Design review of a minibinder against a Stenotrophomonas polymer-forming cytoskeletal protein

The starting design was a 65-residue minibinder that lay with its third helix against a Stenotrophomonas polymer-forming cytoskeletal protein, or possibly one domain of it.

Target sequence: MVSVIEDWFEPSSASKTADLLAELDKRIESYRHQGDQTLLRTTLKARAMIAASADREPDERESVFKVVPAASLVGNWKSDCRTHCVIVDGDLCVEGVLALNDVNEALCMIILGNLKTRNLECGGWLFVRDDLDCEHLHACSLNDGILAVGGNVSVRTFLEAGTYTHVEGDLRALFLSTVRNEIVVEGQIHSPEFNRRSEPDYLSGWVDPGLLEEIEVDCSNGGIPWNVYPSEAYRRRILAGESPMSVNLQG

Starting design: MKYKGMTLEEAKKVFEEFKEKAKRGLTEEEKKELREFLVAVENIGDAEEFYVYAKFYFSHYLRRR

This is the structural model for those sequences.
Amino acid sequence: MVSVIEDWFEPSSASKTADLLAELDKRIESYRHQGDQTLLRTTLKARAMIAASADREPDERESVFKVVPAASLVGNWKSDCRTHCVIVDGDLCVEGVLALNDVNEALCMIILGNLKTRNLECGGWLFVRDDLDCEHLHACSLNDGILAVGGNVSVRTFLEAGTYTHVEGDLRALFLSTVRNEIVVEGQIHSPEFNRRSEPDYLSGWVDPGLLEEIEVDCSNGGIPWNVYPSEAYRRRILAGESPMSVNLQG
Amino acid sequence: MKYKGMTLEEAKKVFEEFKEKAKRGLTEEEKKELREFLVAVENIGDAEEFYVYAKFYFSHYLRRR
Repeated sequence: MVSVIEDWFEPSSASKTADLLAELDKRIESYRHQGDQTLLRTTLKARAMIAASADREPDERESVFKVVPAASLVGNWKSDCRTHCVIVDGDLCVEGVLALNDVNEALCMIILGNLKTRNLECGGWLFVRDDLDCEHLHACSLNDGILAVGGNVSVRTFLEAGTYTHVEGDLRALFLSTVRNEIVVEGQIHSPEFNRRSEPDYLSGWVDPGLLEEIEVDCSNGGIPWNVYPSEAYRRRILAGESPMSVNLQG
Repeated sequence: MKYKGMTLEEAKKVFEEFKEKAKRGLTEEEKKELREFLVAVENIGDAEEFYVYAKFYFSHYLRRR
């Protein structure tokens, strides 16, 4: 069951990106006065990235933002088109799937604590103050999505496919594959299987073959065959709360 | 070393120059130069907010494809 993310929020009036930036500015001033360096750093980073995106490609759509308390949510949750930014004022735990991805929508979520889910489909802008912990992370964006984590990332699988990723702590992943963007990890990357798209087998060692699509490349000179990409079936598997791993590896 | 030792104000000026170049599309040589610029901005000190802004502004133009 996938619930609309608004199910735990009260409706609020529409606002523009400038109103979101103004809210973040108020929070920055408050955190600076309090001397809370972790909250300040996370909020400054989110503000800078949101401002840079808005300056590069102005978005005149009306937006809605909300501030909600820490929560522990049952089932699966996804963004909807009426909410542009959710500030979670503490930890967020989602029992099942959290989906921040829609090709026609940008969702910004700022979690001022830890994030824990089973599966995470991240195609929008996600800022986590502390640690990110999930089983299967799919960071897929056609619209300059962001995943910024102030602490550590701990996952079983991480497939990056278009989301700009910045981890200030360590990244632990059993399987890590990058397709489009550089990931930046300030700490250590602990992944026994870390592959980039420039490598011919970057997905085939761990991904269920039924979730891959082959794109033929010219191999007439005896070079490496096939660029292999995750298919739409990969995304559907993540959204179903299931594992993208080959059956042999699921144990 | 072209950008080593920049002040924040100098970096903002160079940022605007790269912004104009990016509008027409960056050559591979310009992408290399932009990466060097961003490294230099990171090293200015007390400029973290500007560094994050600039790095993210140009991330689209520096994406691997």

Binder E49, V52, Y53 and Y57 ran along the target helix from L44 to R56. Binder F56 rested on target M49, I146 and Y164, binder H60 and Y61 lay against target R56, and binder R63 formed a salt bridge with target D144. All structures and outcomes here came from computational prediction and assessment of the interface, not from measurement.

The first candidate, Y57L with R64F, produced weaker predicted binding than the starting baseline. Binder Y57 had covered target A52, D55 and R56, while binder R64 only grazed target R180. No reliable pose emerged. Losing the ring may have mattered, but the edits were not separated.

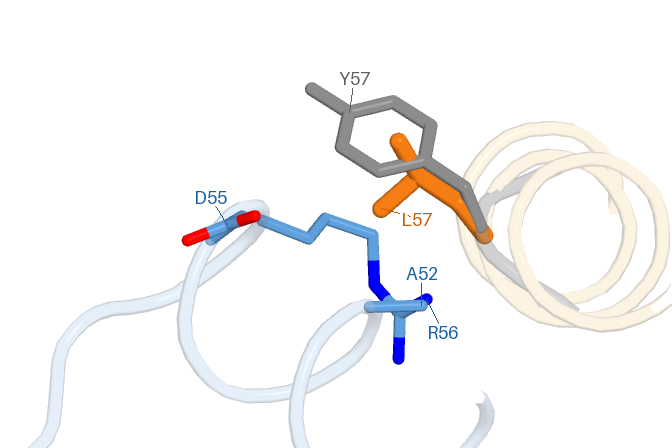
Y57L overlaid on the earlier pose near target A52, D55 and R56, with the old side chain gray, the new one orange and target residues blue. The close-ups each come from a single predicted structure, whose polar contacts are dashed; some don't hold up in repeat predictions, and the text doesn't count them.

Following V52T and Y57F, the modelled complex was about as stable as the baseline. Binder F57 kept the tyrosine's contacts, suggesting that the hydroxyl was dispensable in this pose. Binder T52 stayed on target A48 and traded M49 for K45, and binder K19 gained a salt bridge to target D55.

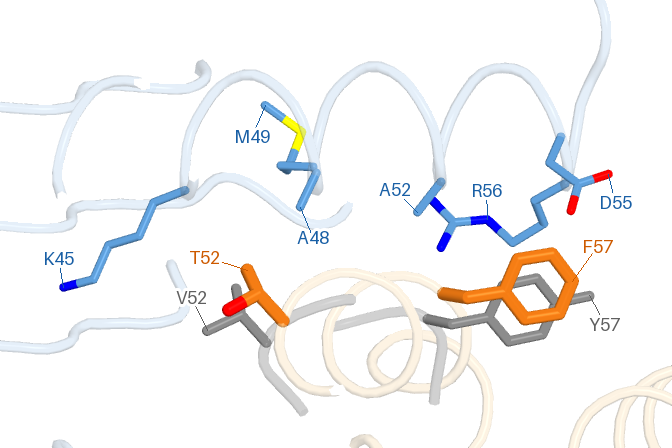
V52T and Y57F beside target K45, A48, M49, A52, D55 and R56.

For K55E, the prediction was an improvement. The binder's lysine had hardly reached target Y164, whereas glutamate accepted a hydrogen bond from it, a plausible source of the gain. The bridge from binder K19 to target D55 also appeared, though it had brought no benefit in the previous candidate. K55E entered the baseline.

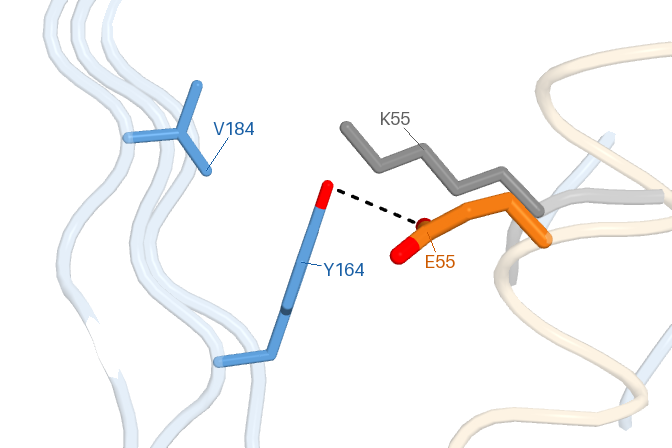
K55E near target Y164 and V184.

With F56N and Y57D, predicted binding deteriorated sharply, and no convincing pose remained. Binder F56 had packed against target M49, S53, W125 and I146, and binder Y57 against target A52, D55 and R56. Small polar side chains probably could not cover that surface, and the aspartate may also have been repelled by target D55.

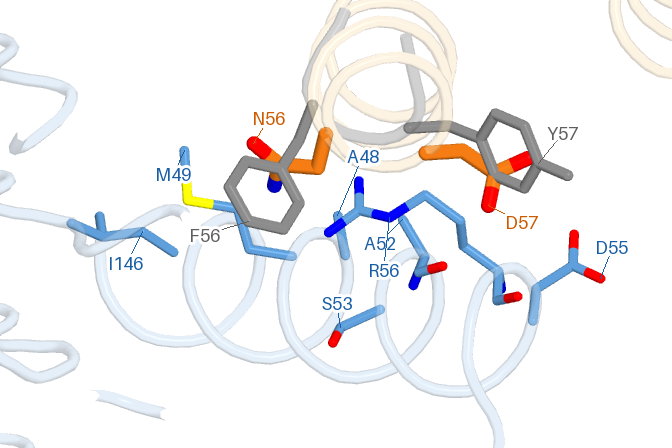
F56N and Y57D overlaid on the earlier pose near target M49, A52, D55, R56 and I146.

Introduced together, M6I and Y57H gave a greatly improved predicted affinity. The pose shifted, with binder H57 lying on target A48 and A52, away from D55 and R56. Binder E49 gained a salt bridge to target R32 and packing on L40, and binder Y53 a hydrogen bond to target R47. Binder V52 left target A48 and M49, and binder Y53 left target A51. Binder position 6 had no consistent contact with either side chain. The new seating probably explained the gain, though neither edit could be credited alone. Both were carried forward.

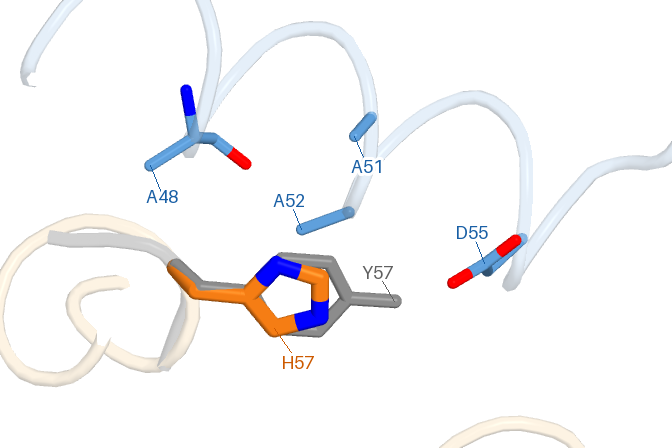
Y57H near target A48, A51, A52 and D55, with the old binder overlaid on the new pose.

What K19R and H60Y produced was tighter predicted binding. Binder R19 kept the salt bridge to target D55 and added packing against it, perhaps through its broader guanidinium group. Binder Y60 stayed on target D144 but lost the histidine's contact with R56. The pair joined the baseline, their separate contributions unknown.

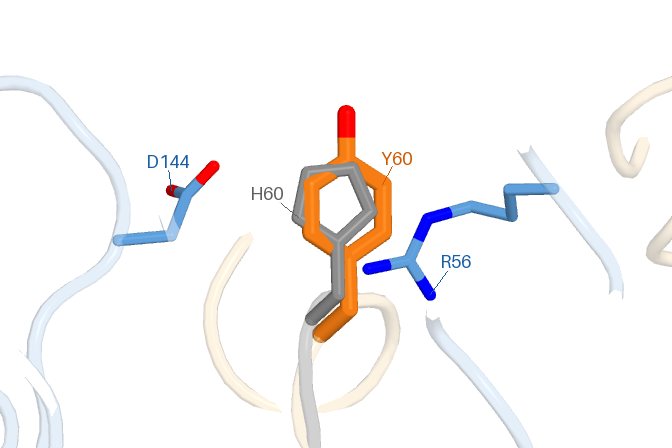
H60Y beside target R56 and D144.

Following E48R, the complex was predicted to be about equally stable. Binder E48 had formed a salt bridge with target R41. Arginine packed on R41 despite their like charges and bridged to target E168 instead. Binder V52 also reached target R41, while binder H57 lost a hydrogen bond to the backbone of target A48. These exchanges apparently cancelled, and E48 stayed.

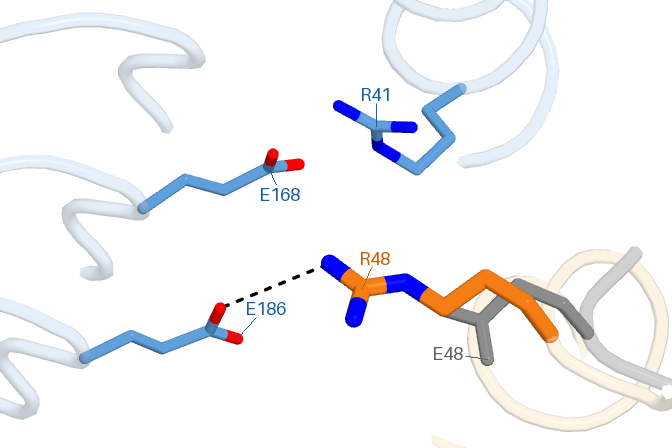
E48R among target R41, E168 and E186.

For R19F with F56L, the prediction was a large setback, with no dependable pose. Binder F56 had by then settled among target K45, M49, I146, A148 and H166, a largely nonpolar pocket that leucine might fill poorly. Phenylalanine at binder position 19 also could not pair with the charge of target D55. Either loss could have been responsible.

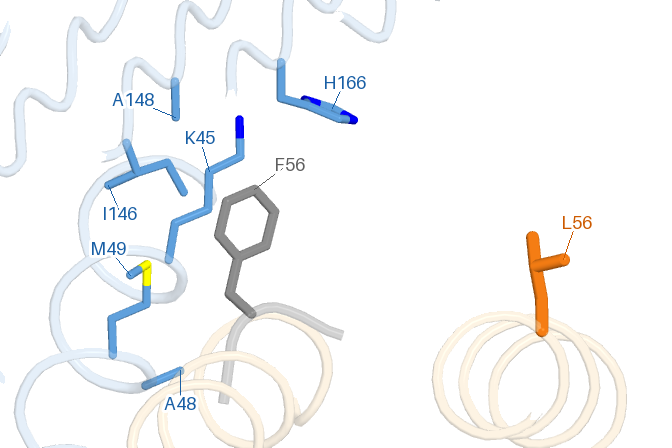
F56L near target K45, A48, M49, I146, A148 and H166.

With Y60F, predicted binding held steady. Binder F60 lay on target D144 as the tyrosine had, so the hydroxyl seemed to add little. The bond from binder H57 to the backbone of target A48 again vanished without evident cost. The baseline kept Y60.

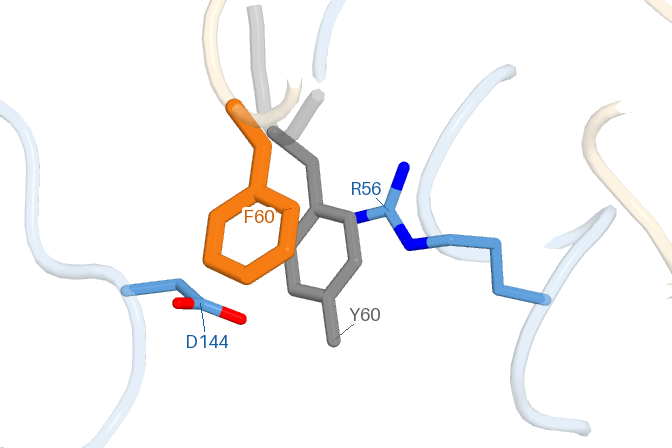
Y60F beside target R56 and D144.

Together, E49D and F56L left the predicted affinity badly compromised, and the binder could not be placed reliably. Binder E49 had lain along target L40 and L44 while bridging to R32. Aspartate kept the charge with less reach, but F56L had already featured in a large loss, so the cost of that shortening remained unclear.

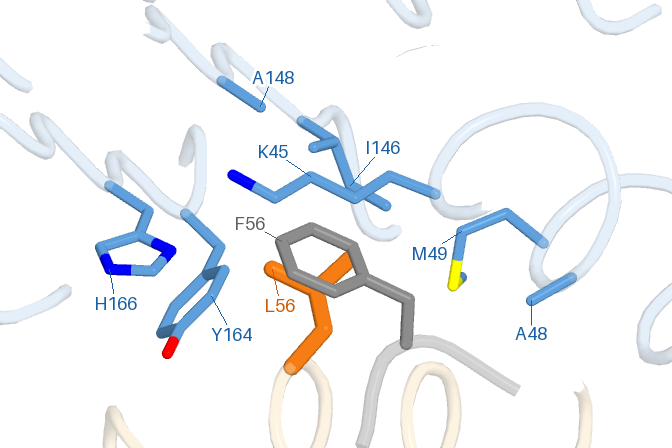
F56L near target K45, M49, I146, A148, Y164 and H166.

What K23L and S59T produced was much weaker predicted binding, without a credible pose. Binder K23 had rested on target D55, and binder S59 had just brushed target M49. Leucine removed a positive charge near an acid, and branched threonine suits helices poorly, but such modest contacts did not explain so large a loss.

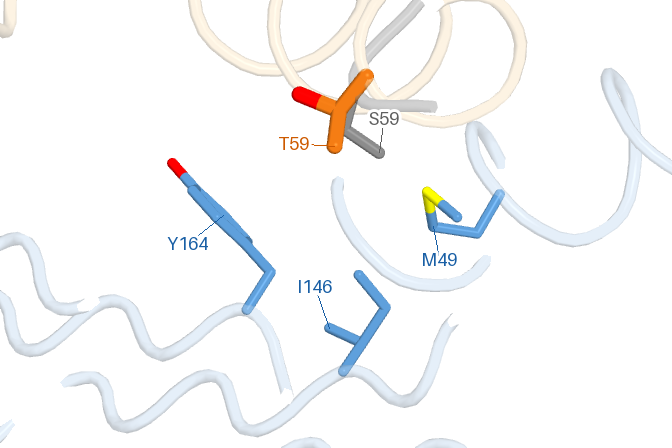
S59T near target M49, I146 and Y164.

Following E48W and Y60R, the modelled complex was far less stable and had no trustworthy pose. Tryptophan removed the binder's salt bridge to target R41 and added bulk. Arginine replaced the ring on target D144, where it might have paired with the acid but also risked repulsion from nearby target R56.

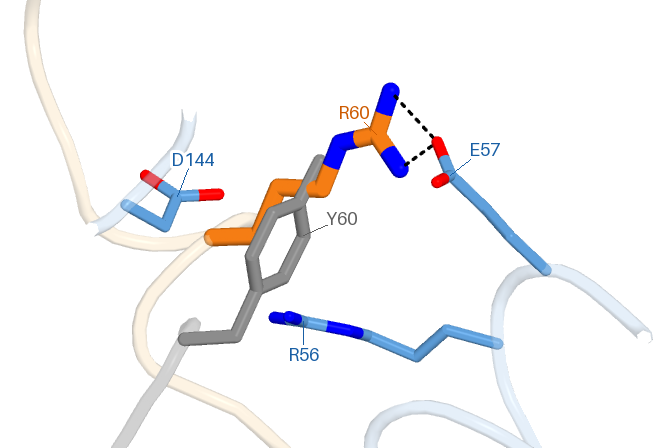
Y60R near target R56, E57 and D144.

For E49R with H57F, the prediction was a severe setback, and the pose became uncertain. Binder H57 had packed on target A51 and A52 and bonded to the backbone of A48. That bond had seemed expendable, and phenylalanine had been tolerated in the earlier pose. The likelier cause was therefore binder R49, which set a positive charge against target R32 in place of a salt bridge.

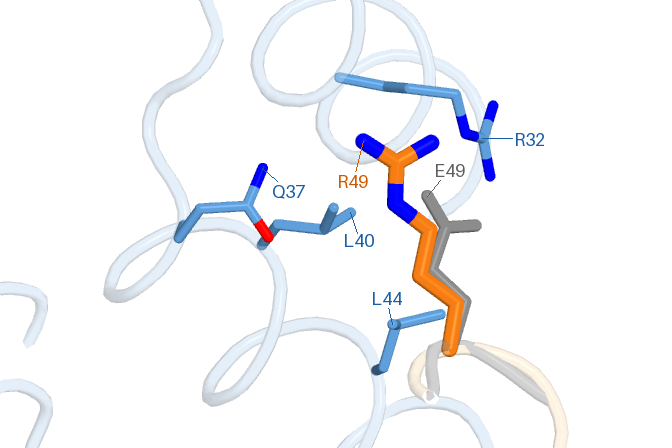
E49R overlaid on the earlier pose near target R32, Q37, L40 and L44.

With R63E and R64K, predicted binding fell steeply, leaving no well-defined pose. Binder R63 had hydrogen-bonded to the backbone of target D144 and G145 and packed on D144 and Y164. Glutamate could not donate such bonds and brought acid close to acid. Binder R64 had no lasting contact, so its conservative replacement probably mattered less.

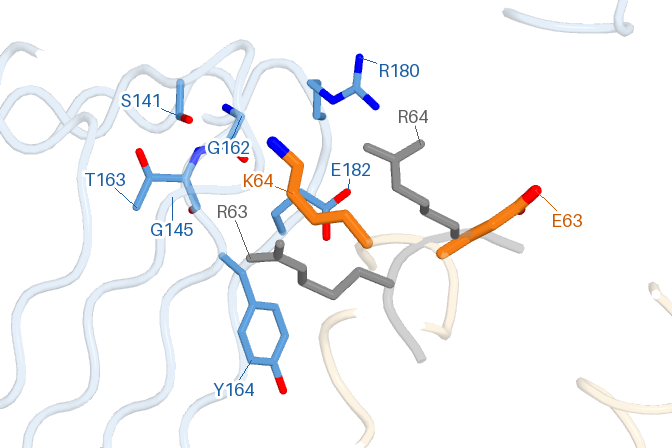
R63E and R64K overlaid on the earlier pose near target G145, G162, Y164, R180 and E182.

Introduced as a pair, F56W and S59F gave a greatly reduced predicted affinity and no reliable pose. Binder F56 already occupied the pocket at target M49, I146 and A148, and binder S59 sat at the edge of M49. Enlarging side chains one helical turn apart may have overcrowded the site.

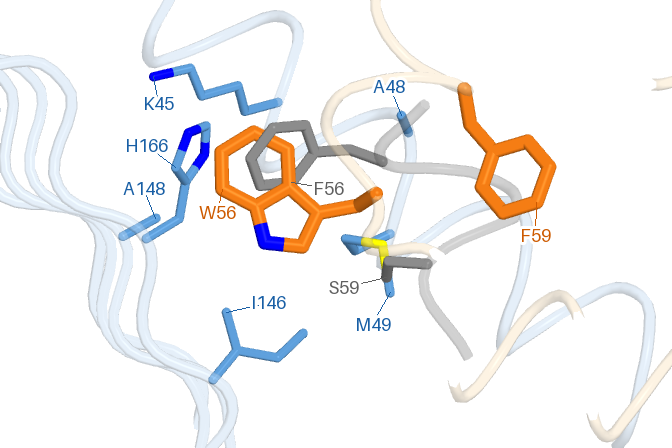
F56W and S59F near target K45, A48, M49, I146, A148 and H166.

What E55Y produced was essentially unaltered predicted binding. In the shifted pose, binder E55 only skimmed target H166, whereas tyrosine packed on it and hydrogen-bonded to target Y164. Binder Y61 gained a bond to the backbone of target A52, and binder V52 lost target K45. The added contacts brought no net benefit, and E55 stayed.

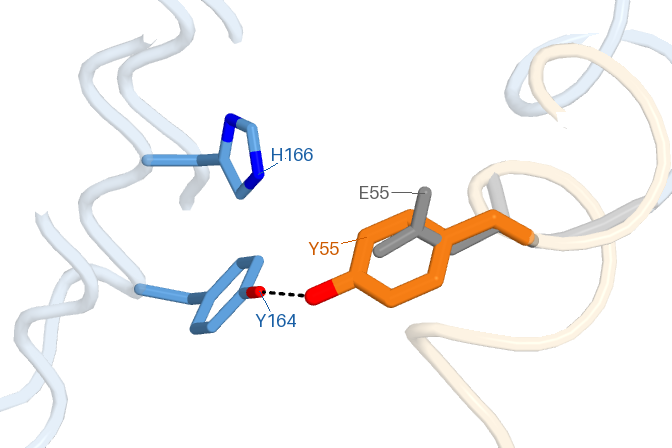
E55Y beside target Y164 and H166.

Following H57Y and S59N, the complex was predicted to be more stable. The restored binder Y57 spanned target A48, A51 and A52 and hydrogen-bonded to D55, giving up the histidine's backbone bond. Binder N59 packed on target Y164, where serine had only grazed M49. These gains seemingly outweighed the packing that binder R19 and K23 lost on target D55. Both edits entered the baseline.

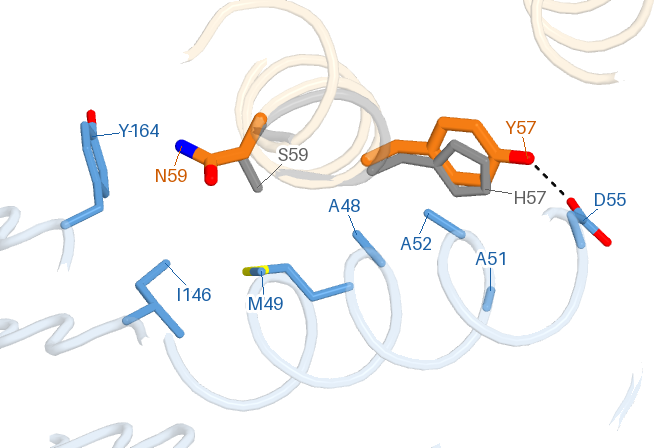
H57Y and S59N near target A48, M49, A51, A52, D55 and Y164.

For N59A with Y60R, the prediction was a large setback. Binder A59 made only glancing contact with target Y164, H166, V184 and E186. Binder R60 left the tyrosine's place on target R56 and D144 to pack on Y164 and form a salt bridge with E182. That bridge apparently did not repay the lost packing, and the baseline stood.

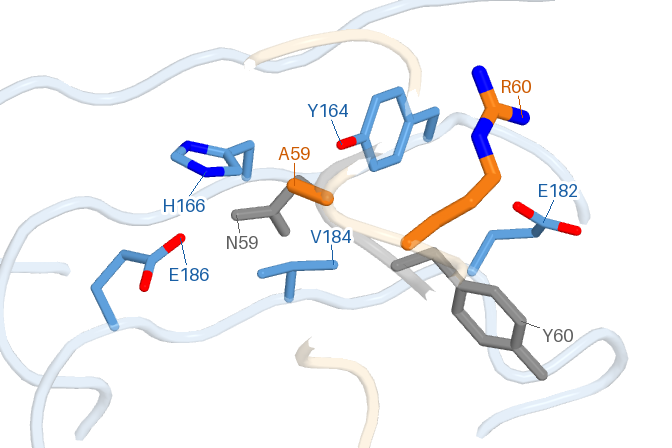
N59A and Y60R near target Y164, H166, E182, V184 and E186, with the old binder overlaid on the new pose.

The best design overall was the H57Y and S59N candidate, with a confidently modelled interface and far better predicted binding than the start. It carried M6I, K19R, K55E, S59N and H60Y, with position 57 back at tyrosine.

Final design: MKYKGITLEEAKKVFEEFREKAKRGLTEEEKKELREFLVAVENIGDAEEFYVYAEFYFNYYLRRR

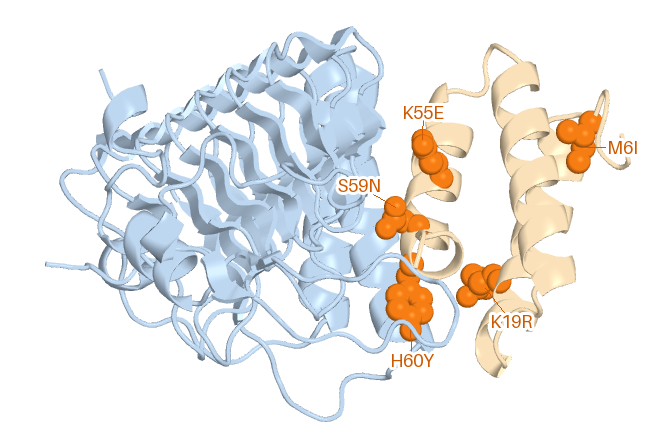
The whole final complex, with the target pale blue, the binder pale orange and side chains that differ from the start as orange spheres.

For this target, the predictions favored a helix with binder F56 in the pocket at target M49, I146 and A148. Every candidate replacing it lost heavily, although each carried a second edit. They also favored rings at binder position 57, over target A48, A51 and A52, and at position 60, against target D144, where tyrosine and phenylalanine served equally. Binder Y53 bonded to target R47, and the compact N59 rested on target Y164.

Around that core, the predictions favored binder E49 facing target R32, binder R19 facing target D55, and binder R63 bonding to the backbone of target D144 and G145. Binder positions 48 and 55 tolerated quite different side chains, and E55 ended near the like charge of target E186, leaving room for exploration. On the evidence of paired edits, the changes to avoid were charge reversal at binder 49 or 63, nonaromatic residues at 57, arginine at 60, and resizing the side chain at 56.